Tuning a minibinder against a YacP-like NYN domain protein

The target is a YacP-like NYN domain protein from Candidatus Methylacidithermus pantelleriae.

Target sequence: MGSRYMIVDGHSVIFAWPELHKLHRNDPGKARDVLVRRLEELSDASFWKVTVVFDGRSSSRSSFVPREGVEVWYTRGQESADSLIEAMVAQAPAPTELVVVTADQGERCLVEGLGAFCVSPDWLRMEWESSRQALEQRLQQVHRRARW

The starting binder has 94 residues: MKTITRTLTLKDGRKLTATLEVDEDQPGASQNIRAFGFASWTIQGMIDAGDVDAEKIEARLRSILRGFRGDNITDEEIEEFVEQFRDVIEELNQ

Predicted complex (target, then binder):
């Protein structure tokens, strides 16, 4: 009862966030790393447990979670990220405890039909920015310059 | 005009009702309904985590409605959405 689970379509977010889209054109791996770091910041500052899914070319599915709160999944072979996300939602014991982040209207219709919430990458950006702003306010209170 | 309700459960077991009044014929009604469901679910998560600060809840509500409506939303519509949760917010901060 305490956790809310977020499943993020990683490519959908990278494409929707201009700075990540630009980075992706030159260095796709770095764009993914930046997104994962931002999701870690969000997870650390909130009740969200986050899984992010990327399209991969690996012969095997892998999960990488170097720390608590964020799982990273890569698809394998010809499997798409949206297909894996749909399977995750369909197999979840409590889909009403899930939110899926995607810009794809077809994916939205499918996951909502399975009982999950669906939100946009724009919403995720606002949620992440809010978590960062709260941290910055705390740091400013600690590091506030004195006016003598 | 349709009334939609969601039940929120406080840590002490008391139950509160969040209510949305929606005109199904108005533009954005379905997005508002979806936003209300997600907002209620999110606030329940905040209650469960013990994070019931009124300013945080209001900021989350504004973020949620903007996310569901996109650019096609006014400040007045956002504040009307937040007002739907006013009684809940006040009870949580007692």
């Amino acid at each position: 009862m305490g956790s809310r689970y977020m499943i993020v379509d990683g490519h959908s977010v990278i494409f929707a966030w201009p700075e990540l889209h630009k980075l992706h054109r030159n260095d796709p791996g770095k764009a993914r790393d930046v997104l994962v770091r931002r999701l870690e910041e969000l997870s650390d500052a909130s009740f969200w447990k986050v899984t992010v899914v990327f399209d991969g070319r690996s012969s095997s599915r892998s999960s990488f979670v170097p720390r608590e709160g964020v799982e990273v999944w890569y698809t394998r072979g010809q499997e798409s990220a949206d297909s894996l996300i749909e399977a995750m939602v369909a197999q979840a014991p409590a889909p009403t405890e899930l939110v899926v982040v995607t810009a794809d209207q077809g994916e939205r219709c499918l996951v909502e039909g399975l009982g999950a919430f669906c939100v946009s990458p724009d919403w995720l950006r606002m949620e992440w920015e809010s978590s960062r702003q709260a941290l910055e306010q705390r740091l400013q209170q600690v590091h506030r310059r004195a006016r003598w | 005009m349709k009334t939609i309700t969601r039940t929120l459960t406080l840590k002490d077991g008391r139950k509160l009702t969040a209510t949305l009044e929606v005109d199904e014929d108005q533009p954005g009604a379905s997005q508002n309904i979806r936003a209300f469901g997600f907002a209620s679910w999110t606030i329940q998560g905040m209650i469960d985590a013990g994070d019931v600060d009124a300013e945080k809840i209001e900021a989350r509500l504004r973020s949620i409605l903007r996310g569901f409506r996109g650019d096609n939303i006014t400040d007045e519509e956002i504040e009307e959405f937040v007002e739907q949760f006013r009684d809940v917010i006040e009870e949580l901060n007692q």

The target's site combines strand residues (Trp48, Val99, Phe117, Val119), helix residues (Trp123, Met126) and a loop residue (Phe47) into a hydrophobic surface, accompanied by the charges of Arg4, Glu97, Arg108, Glu112 and Glu127. All structures and outcomes here are computational predictions, presumably reasonable but not measured. Each round alters the best design so far, called the reference, and is compared with it.

Round 1 makes the replacement F85L in the binder's third helix, where Phe85 has no steady contact with the target. The variant ranks worse, and the model cannot place it confidently. Interface contacts do not explain this, though the ring may support the binder's own fold.

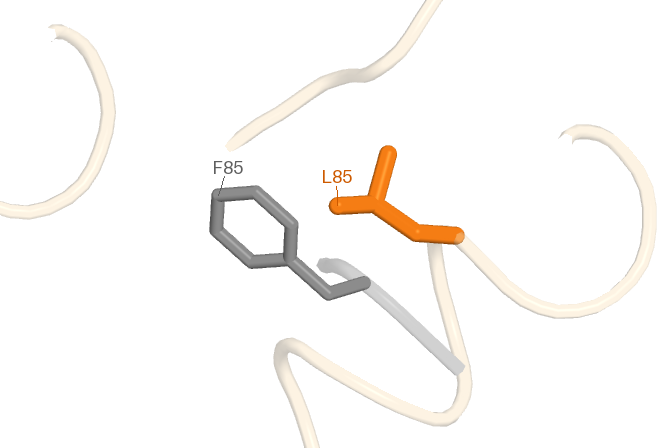
F85L, with no target residue near enough to draw; close-ups show the old side chain in gray, the new in orange and target residues in blue. Each close-up shows one of several predicted models, with close polar atoms joined by dashes; the text counts only contacts that most of the models share.

Round 2 tries F68M in the second helix, where the binder's Phe68 rests against target Val119. Predicted binding is reduced, and the complex becomes uncertain. Methionine is also hydrophobic, but its flexible chain probably covers the valine less well than a rigid ring.

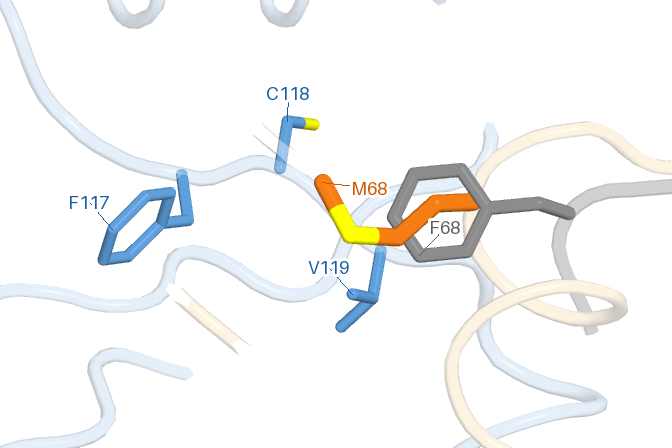
F68M beside target Phe117, Cys118 and Val119.

Round 3 pairs R34N with D48Y in the first helix. The binder's Arg34 forms a salt bridge with target Glu112 and a hydrogen bond to the Cys118 backbone, despite lying near the positive Arg108. Its Asp48 forms a salt bridge with target Arg4. This variant is predicted to bind more weakly, with no reliable placement. Both replacements remove a charge pair, so either could be responsible.

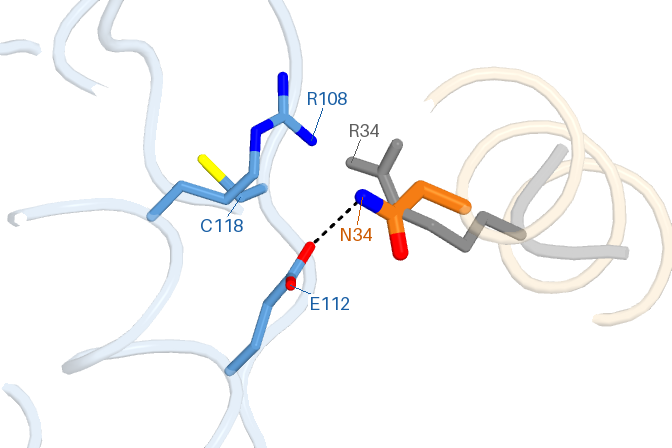
R34N near target Arg108, Glu112 and Cys118.

Round 4 combines D48A and R60Q. Binder Asp48 pairs with target Arg4, while Arg60, in the second helix, lies against target Glu127 in a salt bridge. The result is inferior by the score, and its position on the target is unresolved. Two neutralized charges may explain this, but their effects cannot be separated. The starting design remains the reference.

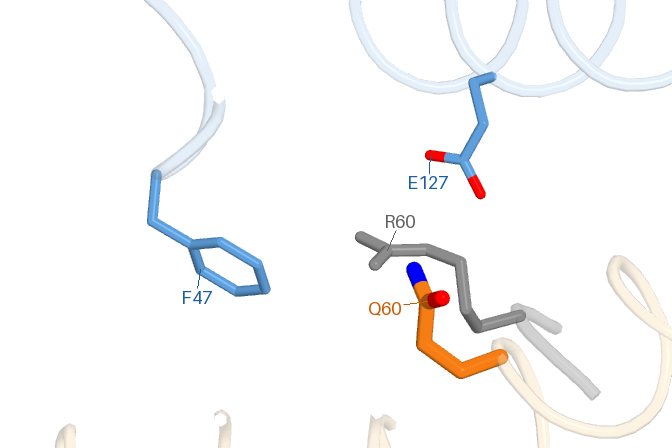
R60Q with target Phe47 and Glu127.

Round 5 introduces T42F in the first helix, where the binder's Thr42 only grazes target Phe47. The replacement is predicted to boost binding and enters the reference. The new ring packs against target Phe47, Trp48 and Trp123, apparently filling aromatic space that threonine leaves open. Nearby, binder Trp41 trades a hydrogen bond to the target's Thr96 backbone for one to Glu97. Binder Phe38 loses touch with target Trp48, and binder Met46 with target Phe47.

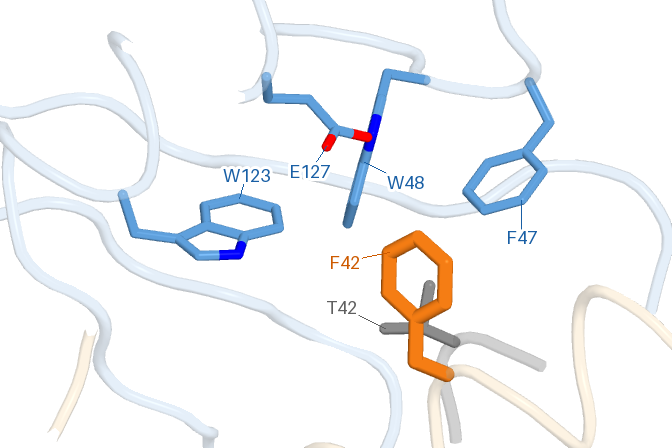
T42F among target Phe47, Trp48, Trp123 and Glu127.

Round 6 tests R34Q with I64F. Binder Arg34 holds target Glu112 and Cys118, and Ile64, in the second helix, brushes target Trp123. The pair ranks far worse, leaving no trustworthy complex. Glutamine cannot form the salt bridge, and phenylalanine may crowd the tryptophan, but neither effect is isolated.

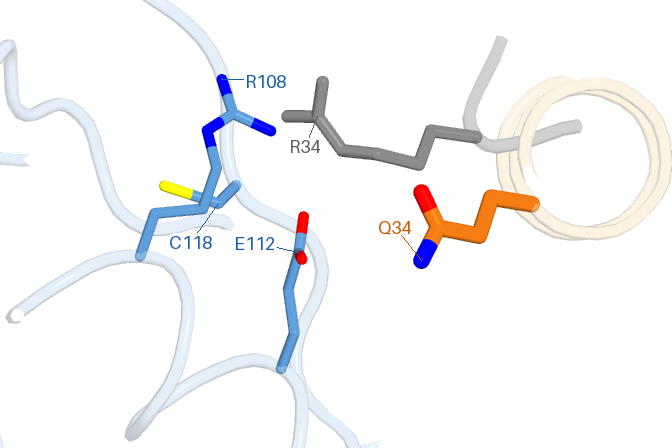
R34Q near target Arg108, Glu112 and Cys118.

Round 7 makes F38Y in the binder's first helix, where Phe38 lies against target Val99, Phe117, Val119 and Trp123. Predicted binding is greatly reduced, and the model finds no convincing arrangement. Tyrosine adds only a hydroxyl, which probably lacks room or a hydrogen-bonding partner in these nonpolar surroundings.

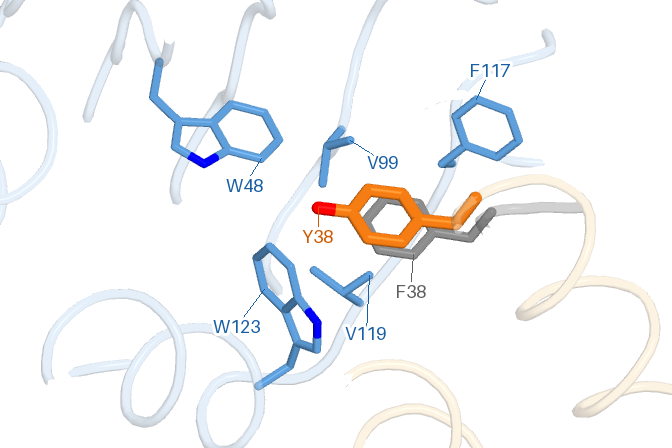
F38Y amid target Trp48, Val99, Phe117, Val119 and Trp123.

Round 8 joins F42Q and F68M. Binder Phe42 contacts target Phe47, Trp48 and Trp123, and binder Phe68 covers target Val119. The variant is predicted to bind much more weakly and cannot be positioned with confidence. F68M was already unfavorable alone, and a polar amide among the target's rings plausibly adds to the loss.

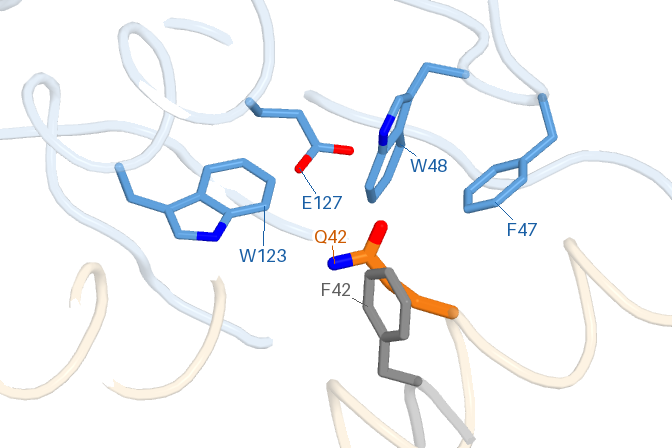
F42Q facing target Phe47, Trp48, Trp123 and Glu127.

Round 9 tries W41I. The binder's Trp41, in the first helix, spreads across target Arg4, Trp48, Glu97, Val99 and Phe117, with hydrogen bonds to Glu97 and, through its own backbone, Arg4. The replacement is predicted to diminish binding sharply, and no dependable complex emerges. Isoleucine offers neither a broad ring nor a side-chain hydrogen bond, so hydrophobicity alone seems insufficient here.

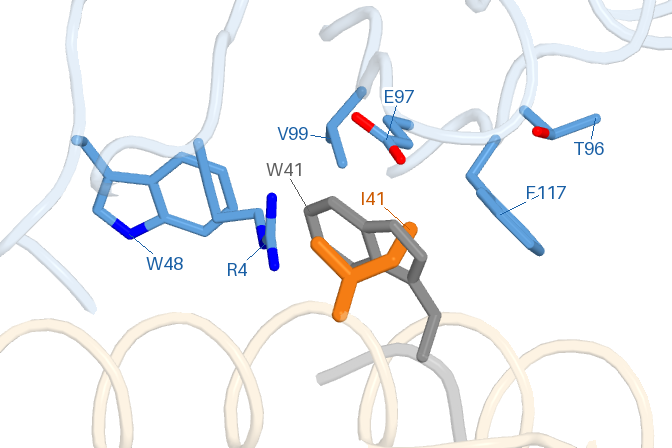
W41I with target Arg4, Trp48, Thr96, Glu97, Val99 and Phe117.

Round 10 couples R34M and F42N, altering the binder's polar link to target Glu112 and Cys118 and its contact with target Phe47, Trp48 and Trp123. The design is far inferior by the score, with an uncertain placement. Methionine keeps much of arginine's length without its charge, while asparagine is small and polar. Either could account for the drop, and the reference still carries only T42F.

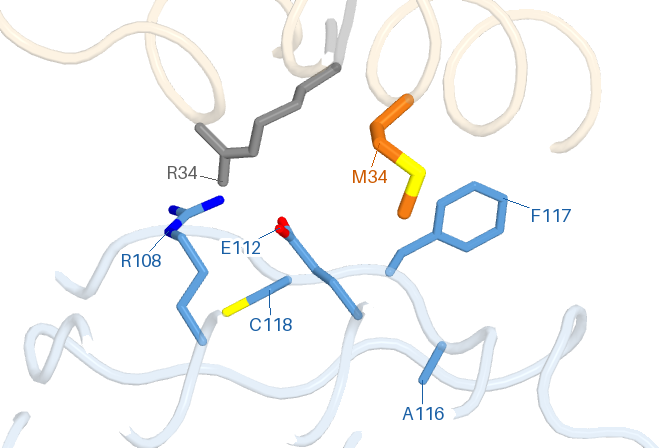
R34M near target Arg108, Glu112, Ala116, Phe117 and Cys118.

Round 11 makes R60H, replacing the binder arginine that forms a salt bridge with target Glu127. Predicted binding is greatly improved, and this design becomes the reference. His60 touches Glu127 only lightly, so the contacts do not explain the gain. A compact ring may simply fit better than a long, flexible chain. The result also cautions against blaming round 4 on the loss of this salt bridge.

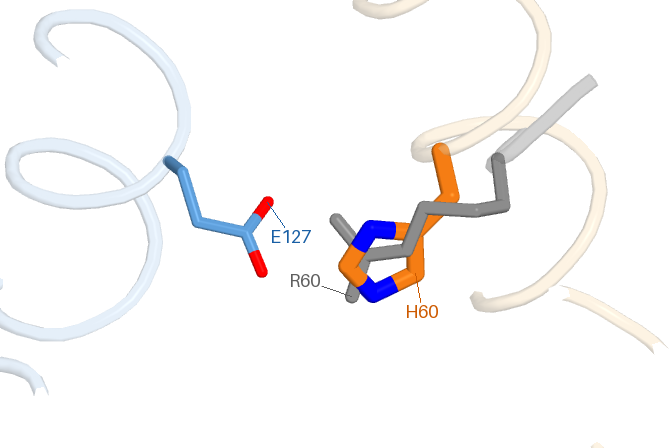
R60H beside target Glu127.

Round 12 combines S30E and W41Y. Binder Ser30 has no steady target contact, while Trp41 lies across target Arg4, Trp48, Glu97, Val99 and Phe117 and hydrogen-bonds to Glu97. The variant ranks better, and both replacements are carried forward. Tyr41 keeps all five packing partners and hydrogen-bonds to the target's Glu97 backbone, and binder Phe38 regains target Trp48. The new Glu30 just reaches target Arg108. A ring with a polar group seems to suit position 41, and the glutamate may add some attraction, but neither can take the credit alone.

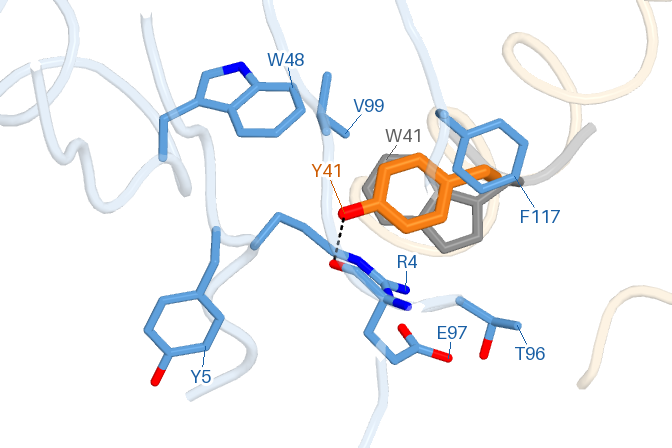
W41Y with target Arg4, Tyr5, Trp48, Thr96, Glu97, Val99 and Phe117.

Round 13 tests G67W in the second helix, where the backbone of binder Gly67 hydrogen-bonds to Ser120 in a target loop. The design is predicted to bind far more weakly, and the model cannot settle on a complex. Glycine lets two chains approach closely, so a bulky indole probably collides with the target or distorts the binder's backbone.

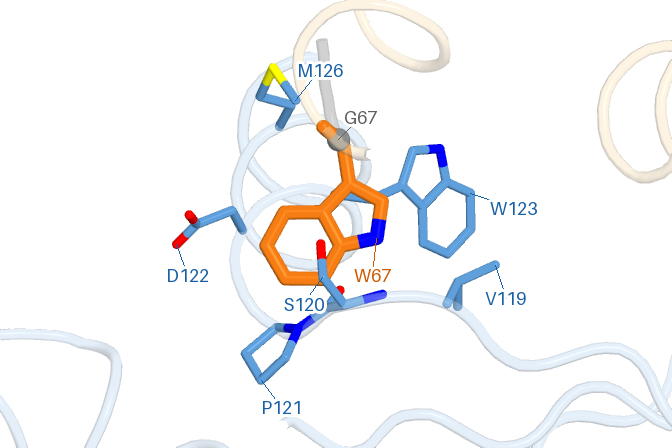
G67W laid onto the earlier design's pose, near target Val119, Ser120, Pro121, Asp122, Trp123 and Met126.

Round 14 makes I64V at a binder position that now packs against target Trp123. The variant ranks much worse. Valine, one carbon shorter, hardly reaches the tryptophan, which suggests that this contact depends on a close fit.

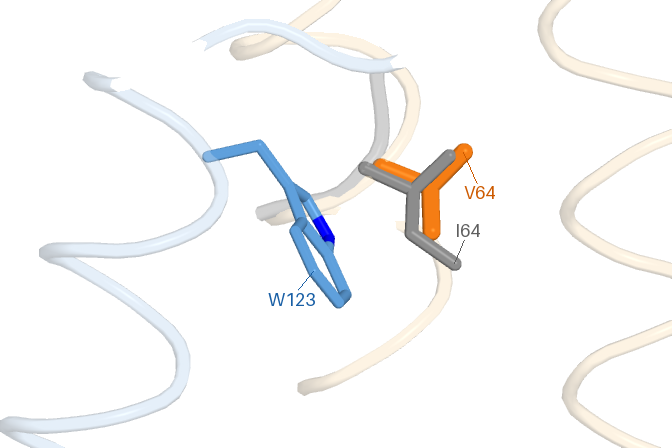
I64V beside target Trp123.

Round 15 tries R66F in the second helix, where binder Arg66 leans on target Met126. Predicted binding is essentially unchanged, so the reference stays. Phe66 also packs against Met126, and binder Met46 recovers its contact with target Phe47. An arginine's hydrocarbon stem or an aromatic ring apparently serves equally well here.

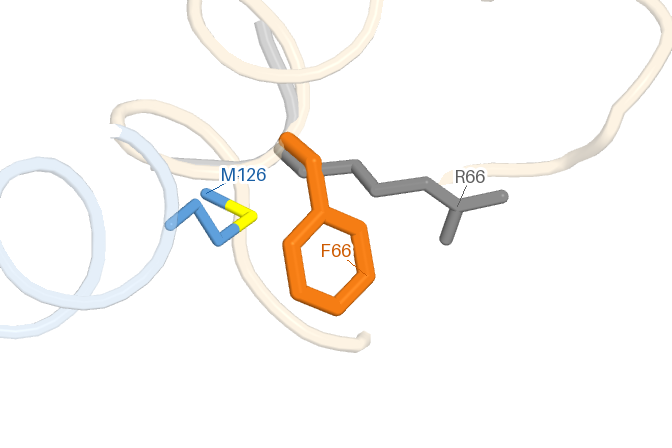
R66F beside target Met126.

The best design is therefore the one from round 12, carrying S30E, W41Y, T42F and R60H. It ranks far better than the start, and its interface is confidently predicted. In this model, binder His60 hydrogen-bonds to target Glu127, Phe42 also reaches that glutamate, and binder Ser63 rests against target Met126.

Final sequence: MKTITRTLTLKDGRKLTATLEVDEDQPGAEQNIRAFGFASYFIQGMIDAGDVDAEKIEAHLRSILRGFRGDNITDEEIEEFVEQFRDVIEELNQ

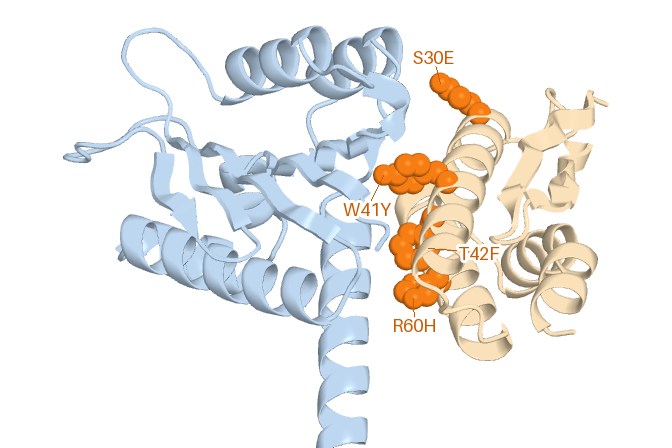
The final complex, with the target in pale blue, the binder in pale orange and side chains that differ from the start as orange spheres.

The predictions favor three aromatic residues on the binder's first helix: phenylalanine at 38 against the target's valines and rings, tyrosine or tryptophan at 41 where packing meets a hydrogen bond to target Glu97, and phenylalanine at 42 against target Phe47, Trp48 and Trp123. On the second helix, they favor histidine at 60 near target Glu127, isoleucine at 64 on Trp123, glycine at 67 beside Ser120 and phenylalanine at 68 over Val119. Binder position 66 accepts arginine or phenylalanine.

The predictions also support keeping binder Arg34 and Asp48 opposite target Glu112 and Arg4, and the added Glu30 near target Arg108, although these were changed only in combinations. They disfavor a hydroxyl on the ring at binder position 38, isoleucine at 41, valine at 64, bulk at 67, methionine at 68 and probably polar amides at 42. Even away from the interface, they favor leaving the binder's Phe85 in place.